Interviewer: What is the target, and where does the binder sit?

Designer: It is a DUF2019 domain-containing protein from Corallococcus. The binder, a nanobody, is modelled against a patch of helices and adjoining loops. All structures and binding effects here are computed estimates that only experiments could confirm.

Interviewer: The target sequence is: MTLEALVKQFADNVAAQTDAIFKPGADPDDRHGDLYIQAFKELRALGDSGREALASLFTHPRADVRVAAASFLLRYRTAEAKAILDEVAQRKGFFAFEAGQALKRWEEGTWALDPE

The starting nanobody is: EVQLLESGGGEVQPGGSLRLSCAASGFTFSAAIMSWYRQAPGKQREWVSVIANNRPLYYAESVKGRFTISRDNAKNTLYLQMSSLRAEDTAVYYCTSFVLDEDSEDGTVEYWGQGTLVTVKP

This is the structural model for those sequences.
């Protein structure tokens, strides 16, 4: 699967997970969560090229996609990922809450989305 | 117009229990993420718990095992069952909601109630 296809799989499934969270019973097994985590693992297996391709999502129009991409890239692109999360966390809404939680985990040392 | 009306606050002894309620109107309740927030005097606000449709998403570490968030979609009501209360739980508790809004910067919009005071005596 191409880098572009994997990045699209990541973004599309983050967005779908968001939509499902706001609908009773829409994704009871969190399949969309599994699919974007799988896309990240495949991108990571391609090394820095895969992680760099995912960083293209830092300018995505959806806050949920920006927060997810930044959260997964915290170790690889620390300053830039923190800046994205800080900017979202200063807003209002659910993804401001999510961005704040990602930053908290990173600062506390409990972040584990890309341990390697 | 969105309304979130908290009730059930009051004074309680350490180790006691309270159940907070939040009556909601003006949006599709079953399609909202609901939450409890609190602010103690002189402290920053903190998230207490967050619940999607029927599944809790978050509890603050300080309340895990003692507080239970729940909701009744038929009654448009959010609950927080608080037990083993401590002096540090003294705060104003706010009902909040997150509702999808394609026109907002976050993709969601956040609504707040007026709060209900919980006081745990020393």
């Amino acid at each position: 699967m191409t880098l572009e296809a994997l990045v699209k799989q990541f973004a599309d499934n983050v967005a779908a997970q968001t939509d499902a969270i706001f609908k009773p019973g829409a994704d009871p097994d969190d399949r969309h969560g599994d699919l974007y985590i799988q896309a990240f693992k495949e991108l990571r297996a391609l090394g820095d090229s895969g992680r760099e391709a995912l960083a293209s999502l830092f300018t995505h129009p959806r806050a949920d996609v920006r927060v997810a991409a930044a959260s997964f890239l915290l170790r690889y692109r620390t300053a830039e990922a923190k800046a994205i999360l800080d900017e979202v966390a200063q807003r209002k809404g659910f993804f401001a809450f999510e961005a704040g939680q990602a930053l908290k985990r990173w600062e506390e040392g409990t972040w584990a989305l890309d341990p390697e | 117009e969105v309304q979130l009306l908290e009730s059930g606050g009051g004074e309680v002894q350490p180790g006691g229990s309270l159940r907070l309620s939040c009556a909601a109107s003006g949006f599709t309740f079953s399609a909202a993420i609901m939450s409890w927030y609190r602010q103690a005097p002189g402290k920053q606000r903190e998230w207490v718990s967050v619940i999607a449709n029927n599944r809790p998403l978050y509890y603050a570490e300080s309340v895990k095992g003692r507080f239970t968030i729940s909701r009744d979609n038929a009654k448009n009501t959010l609950y927080l069952q608080m037990s083993s209360l401590r002096a540090e739980d003294t705060a104003v508790y706010y009902c909040t909601s997150f509702v999808l809004d394609e026109d907002s910067e976050d993709g969601t919009v956040e609504y707040w109630g007026q709060g209900t005071l919980v006081t745990v005596k020393p």

Numbering runs sequentially along each chain, not by an antibody scheme. Each mutant is compared with the template, the best design so far.

In CDR3, binder L100 and T108 both touch target F22, and T108 hydrogen-bonds to the target's F94 backbone. Does L100Y/T108G make the binder less effective?

Designer: Yes, it is predicted to be far less effective. No reliable bound arrangement emerges, and the two edits' effects can't be separated.

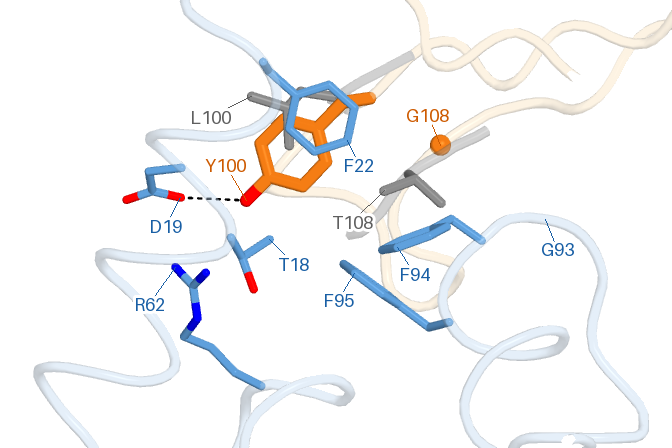
L100Y/T108G, with old side chains gray, new ones orange, and target residues, including F22 and F94, blue. In every panel, a dashed line is a polar contact in that particular model; the text follows the consensus of the predictions, so the two can differ.

Interviewer: Binder A32 in CDR1 has no steady contact, while F98 in CDR3 rests against target G93 and F94. Is A32I/F98L likely to hurt the interaction?

Designer: Yes, predicted binding suffers greatly, and the nanobody has no convincing placement. Lost aromatic surface or added bulk at 32 could be responsible.

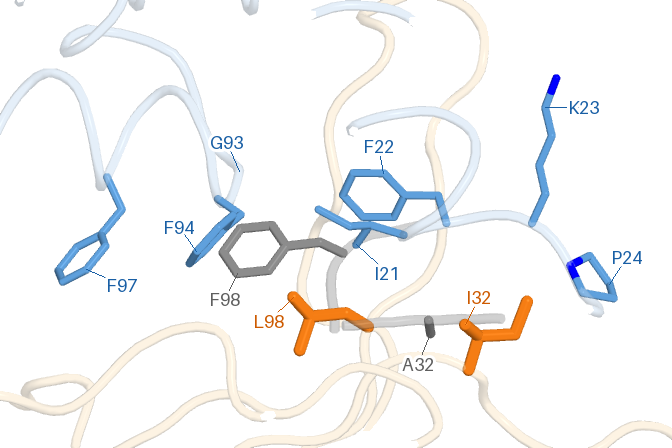
A32I/F98L near target F22, G93 and F94.

Interviewer: Binder D106 in CDR3 hydrogen-bonds to the backbone of target F94, F95 and A96, with T108 also bonding to F94. After D106E/T108Y, how well does it bind?

Designer: Far less well, the prediction says, with no dependable pose. Both larger side chains may fit poorly against that backbone.

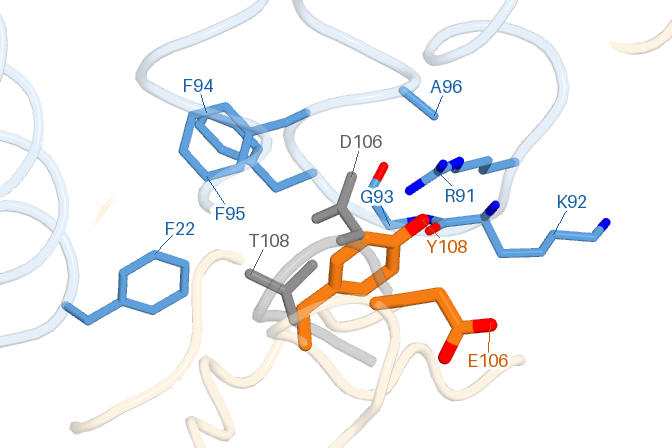
D106E/T108Y laid onto the template's pose, beside target F22, F94, F95 and A96.

Interviewer: Binder I33 in CDR1 touches target I21, F22 and F94. E105 in CDR3 makes a salt bridge and a backbone hydrogen bond with target R91. Should we expect I33V/E105P to improve things?

Designer: No, expect no meaningful change, so the template stays. Valine loses target I21, and proline only grazes R91. Binder D106 gives up two backbone bonds but gains a salt bridge to R91, perhaps compensating.

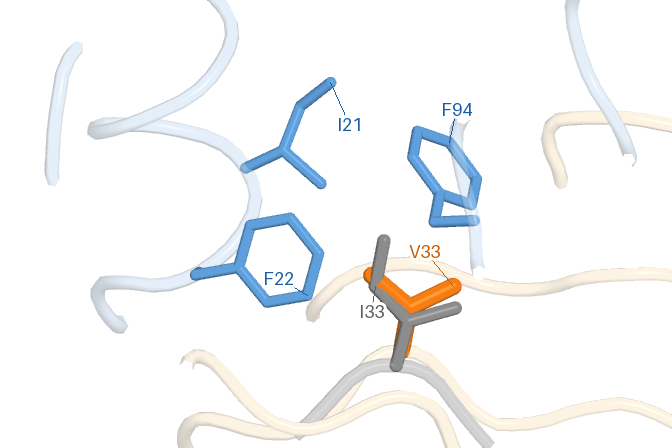
I33V beside target I21, F22 and F94.

Interviewer: Does I33G, at that same hydrophobic patch, make the binder less effective?

Designer: Yes, far less effective in the prediction. Glycine hardly reaches target F22, and binder E105 loses its salt bridge. The patch probably needs a nonpolar side chain to cover it, which valine still supplies.

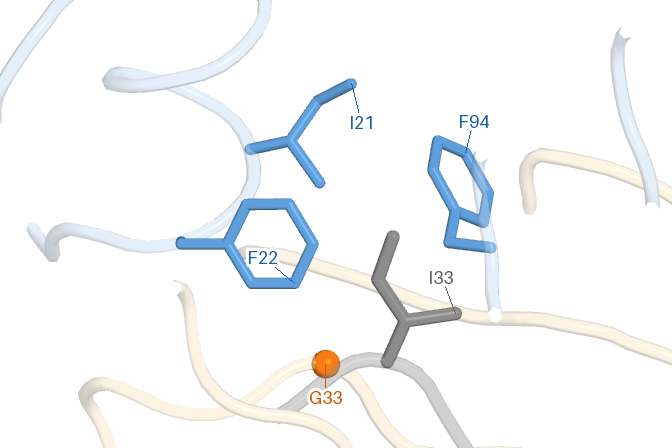
I33G facing target I21, F22 and F94.

Interviewer: Is F98M/E105D likely to hurt, given that the old residues meet target G93, F94 and R91?

Designer: Yes, it is expected to hurt. Methionine keeps both neighbors, while the shorter aspartate touches R91 without a salt bridge. Losing either the ring or the bridge could explain it.

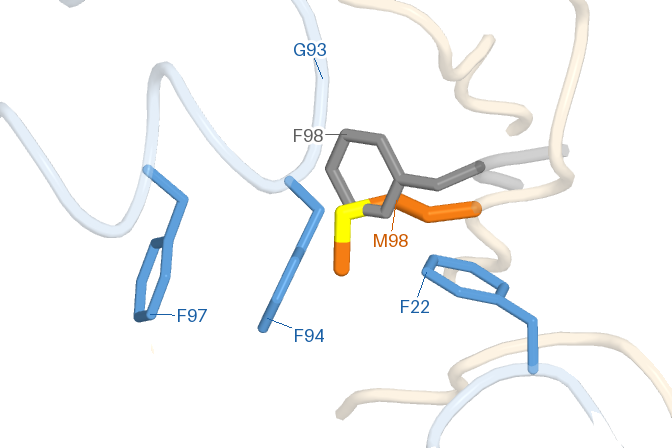
F98M near target G93, F94 and F97.

Interviewer: Binder Y58 in CDR2 lies against target F97 and Q101. How is binding after Y58A?

Designer: Predicted to be weaker. Alanine makes no steady contact. New contacts elsewhere, including binder Y37 with target F97 and a salt bridge from binder R55 to target D30, apparently can't replace the ring's packing.

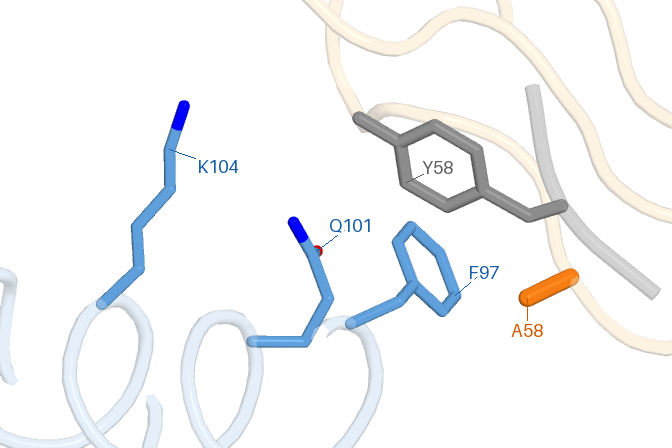
Y58A beside target F97 and Q101.

Interviewer: Binder N53 in CDR2 touches target P24, and E105 pairs with target R91. Should N53I/E105Q bring an improvement?

Designer: No, expect a decline. Isoleucine shifts to target F22 and K23, and neutral glutamine touches R91 without the bridge or backbone bond. Binder D106 also loses contacts. Either edit might be the cause.

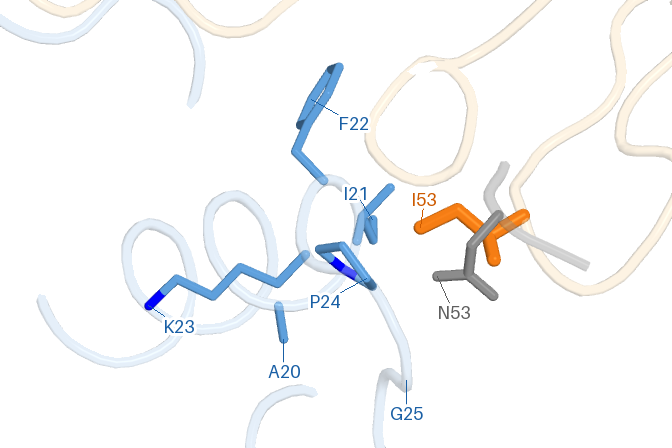
N53I near target F22, K23 and P24.

Interviewer: Like D106, binder E110 in CDR3 hydrogen-bonds to target backbone, in its case at G93. Does D106F/E110W leave the binder less effective?

Designer: Yes, the computed loss is large. Phenylalanine merely brushes target A63 and F95, and tryptophan finds no stable partner. Aromatic bulk seems a poor substitute for carboxylates that accept backbone hydrogen bonds.

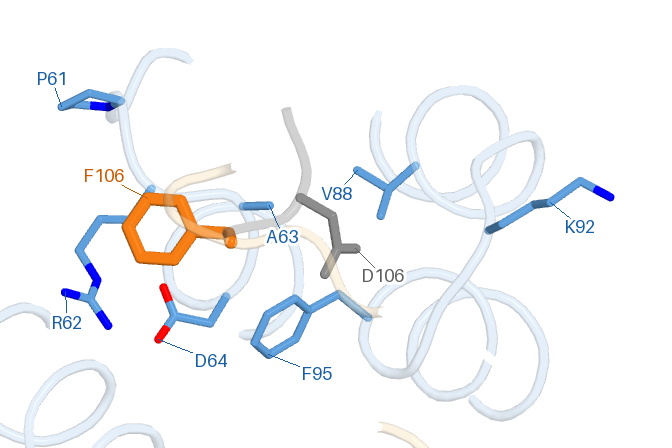
D106F near target A63, K92 and F95.

Interviewer: Is D106Y alone likely to hurt, replacing the aspartate that bonds to target F94, F95 and A96?

Designer: Yes, modelled binding weakens. Tyrosine touches and hydrogen-bonds to target R91, but all three backbone bonds disappear. Those target residues begin a helix, where exposed amide groups probably favor a small, negatively charged cap.

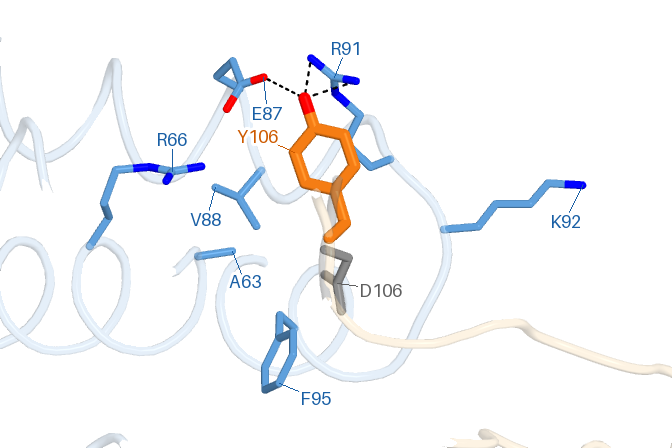
D106Y beside target R91, K92 and F95.

Interviewer: Back to binder F98, against target G93 and F94. How well does the nanobody bind after F98V?

Designer: Much less well, by prediction, and it settles into no trustworthy pose. Valine is probably too short to fill that space. The leucine and methionine mutants also fit a preference for phenylalanine, though each carries a second edit.

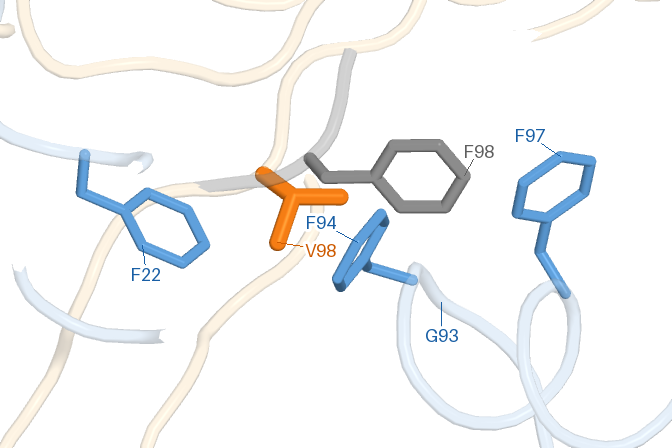
F98V near target F22, G93 and F94.

Interviewer: Binder L100 leans on target F22. Should we expect L100Y alone to help?

Designer: No, expect a decline. Tyrosine still touches F22, so the contacts don't explain it. The drop is smaller than with L100Y/T108G, suggesting that removing the threonine does additional harm.

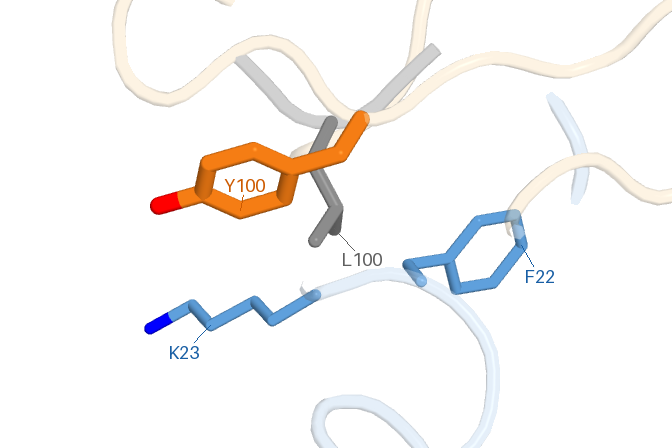
L100Y beside target F22 and K23.

Interviewer: L100R/E105P changes the binder residues meeting target F22 and R91, respectively. Is that mutant less effective?

Designer: No, it is predicted to be more effective, and it becomes the template. Arginine keeps F22 and adds a salt bridge to target D19, despite the nearby positive charge of target R62. Proline retains the packing and backbone bond at R91, without the bridge. The new charge pair may drive the gain, though two edits are involved.

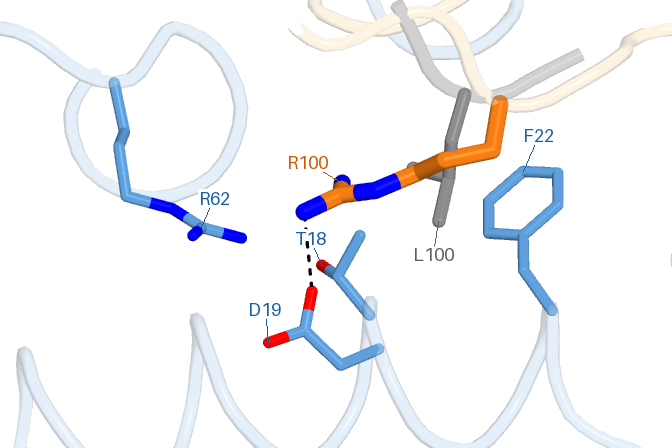
L100R among target D19, F22 and R62.

Interviewer: Binder R100 now meets target D19 and F22. Is R100L, with P105 kept, likely to hurt?

Designer: Yes, predicted binding falls, so arginine stays. Leucine keeps F22 but loses D19, and binder P105 and D106 lose contacts too. This isolates arginine's benefit, which plausibly comes from a stem that packs and a tip that pairs with the acid.

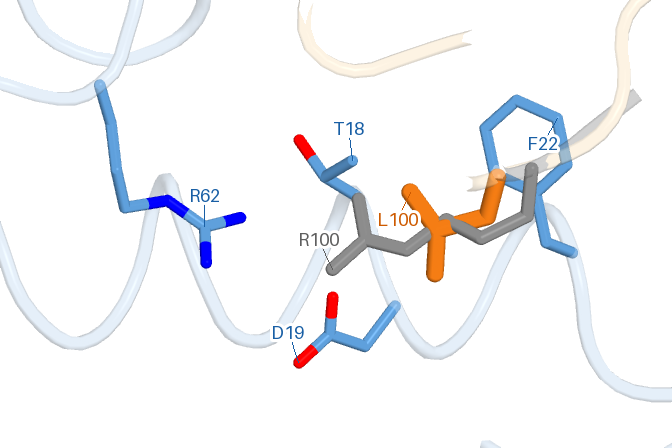
R100L among target D19, F22 and R62.

Interviewer: Binder D106 and T108 still hold the target backbone around F94. How is binding after D106Y/T108L?

Designer: Expected to be far weaker, with no credible placement. Leucine lacks threonine's hydroxyl, which may compound the loss already seen with tyrosine at 106.

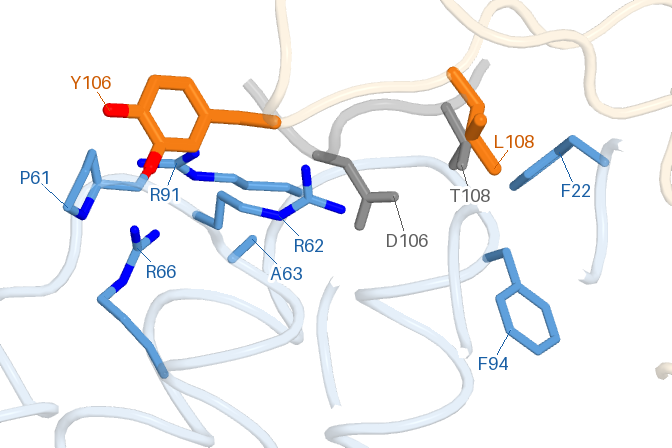
D106Y/T108L near target F22, R91 and F94.

Interviewer: Binder S30 in CDR1 only skims target P24. Should we expect S30D to improve the binder?

Designer: Yes, improvement is expected, and the edit is kept. Aspartate sits against P24. Binder W47 gains a hydrogen bond to target Q101, Y58 trades Q101 for a bond to target E98, and binder L57 leaves target F94. Closer packing and those distant bonds may help, but no salt bridge explains a role for the charge.

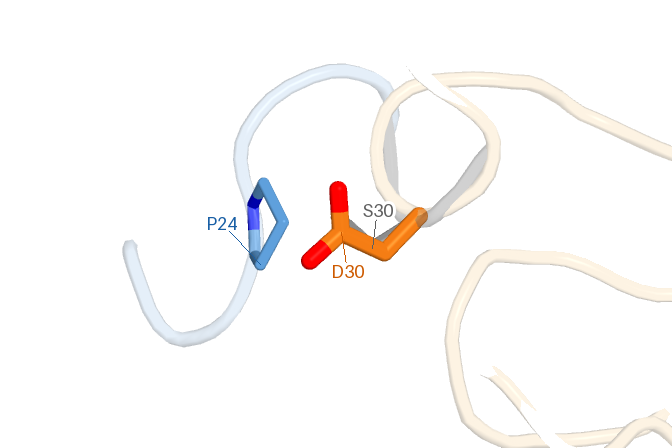
S30D beside target P24.

Interviewer: Which design is best overall?

Designer: The one carrying S30D/L100R/E105P, predicted to bind far better than the start, with a confidently modelled interface. Its sequence is: EVQLLESGGGEVQPGGSLRLSCAASGFTFDAAIMSWYRQAPGKQREWVSVIANNRPLYYAESVKGRFTISRDNAKNTLYLQMSSLRAEDTAVYYCTSFVRDEDSPDGTVEYWGQGTLVTVKP

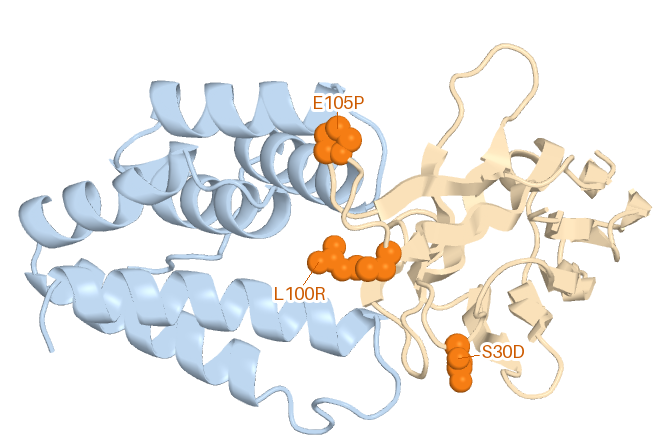
The final complex, with the target pale blue, the binder pale orange, and the S30D/L100R/E105P side chains as orange spheres.

Interviewer: So what does this target want from a binder?

Designer: The predictions favor nonpolar cover for target F22, F94 and F97, from an aliphatic side chain at binder 33 and aromatic rings at 58 and 98. They favor small polar groups, binder D106 and probably T108, against the target backbone from F94 to A96. Arginine suits binder 100, where it reaches target D19, and aspartate suits binder 30. Proline at 105 appears tolerated, with no benefit shown on its own. They disfavor stripping the side chain from 33 or 58, shrinking 98, placing tyrosine at 100, and swapping the backbone-binding residues for bulky ones.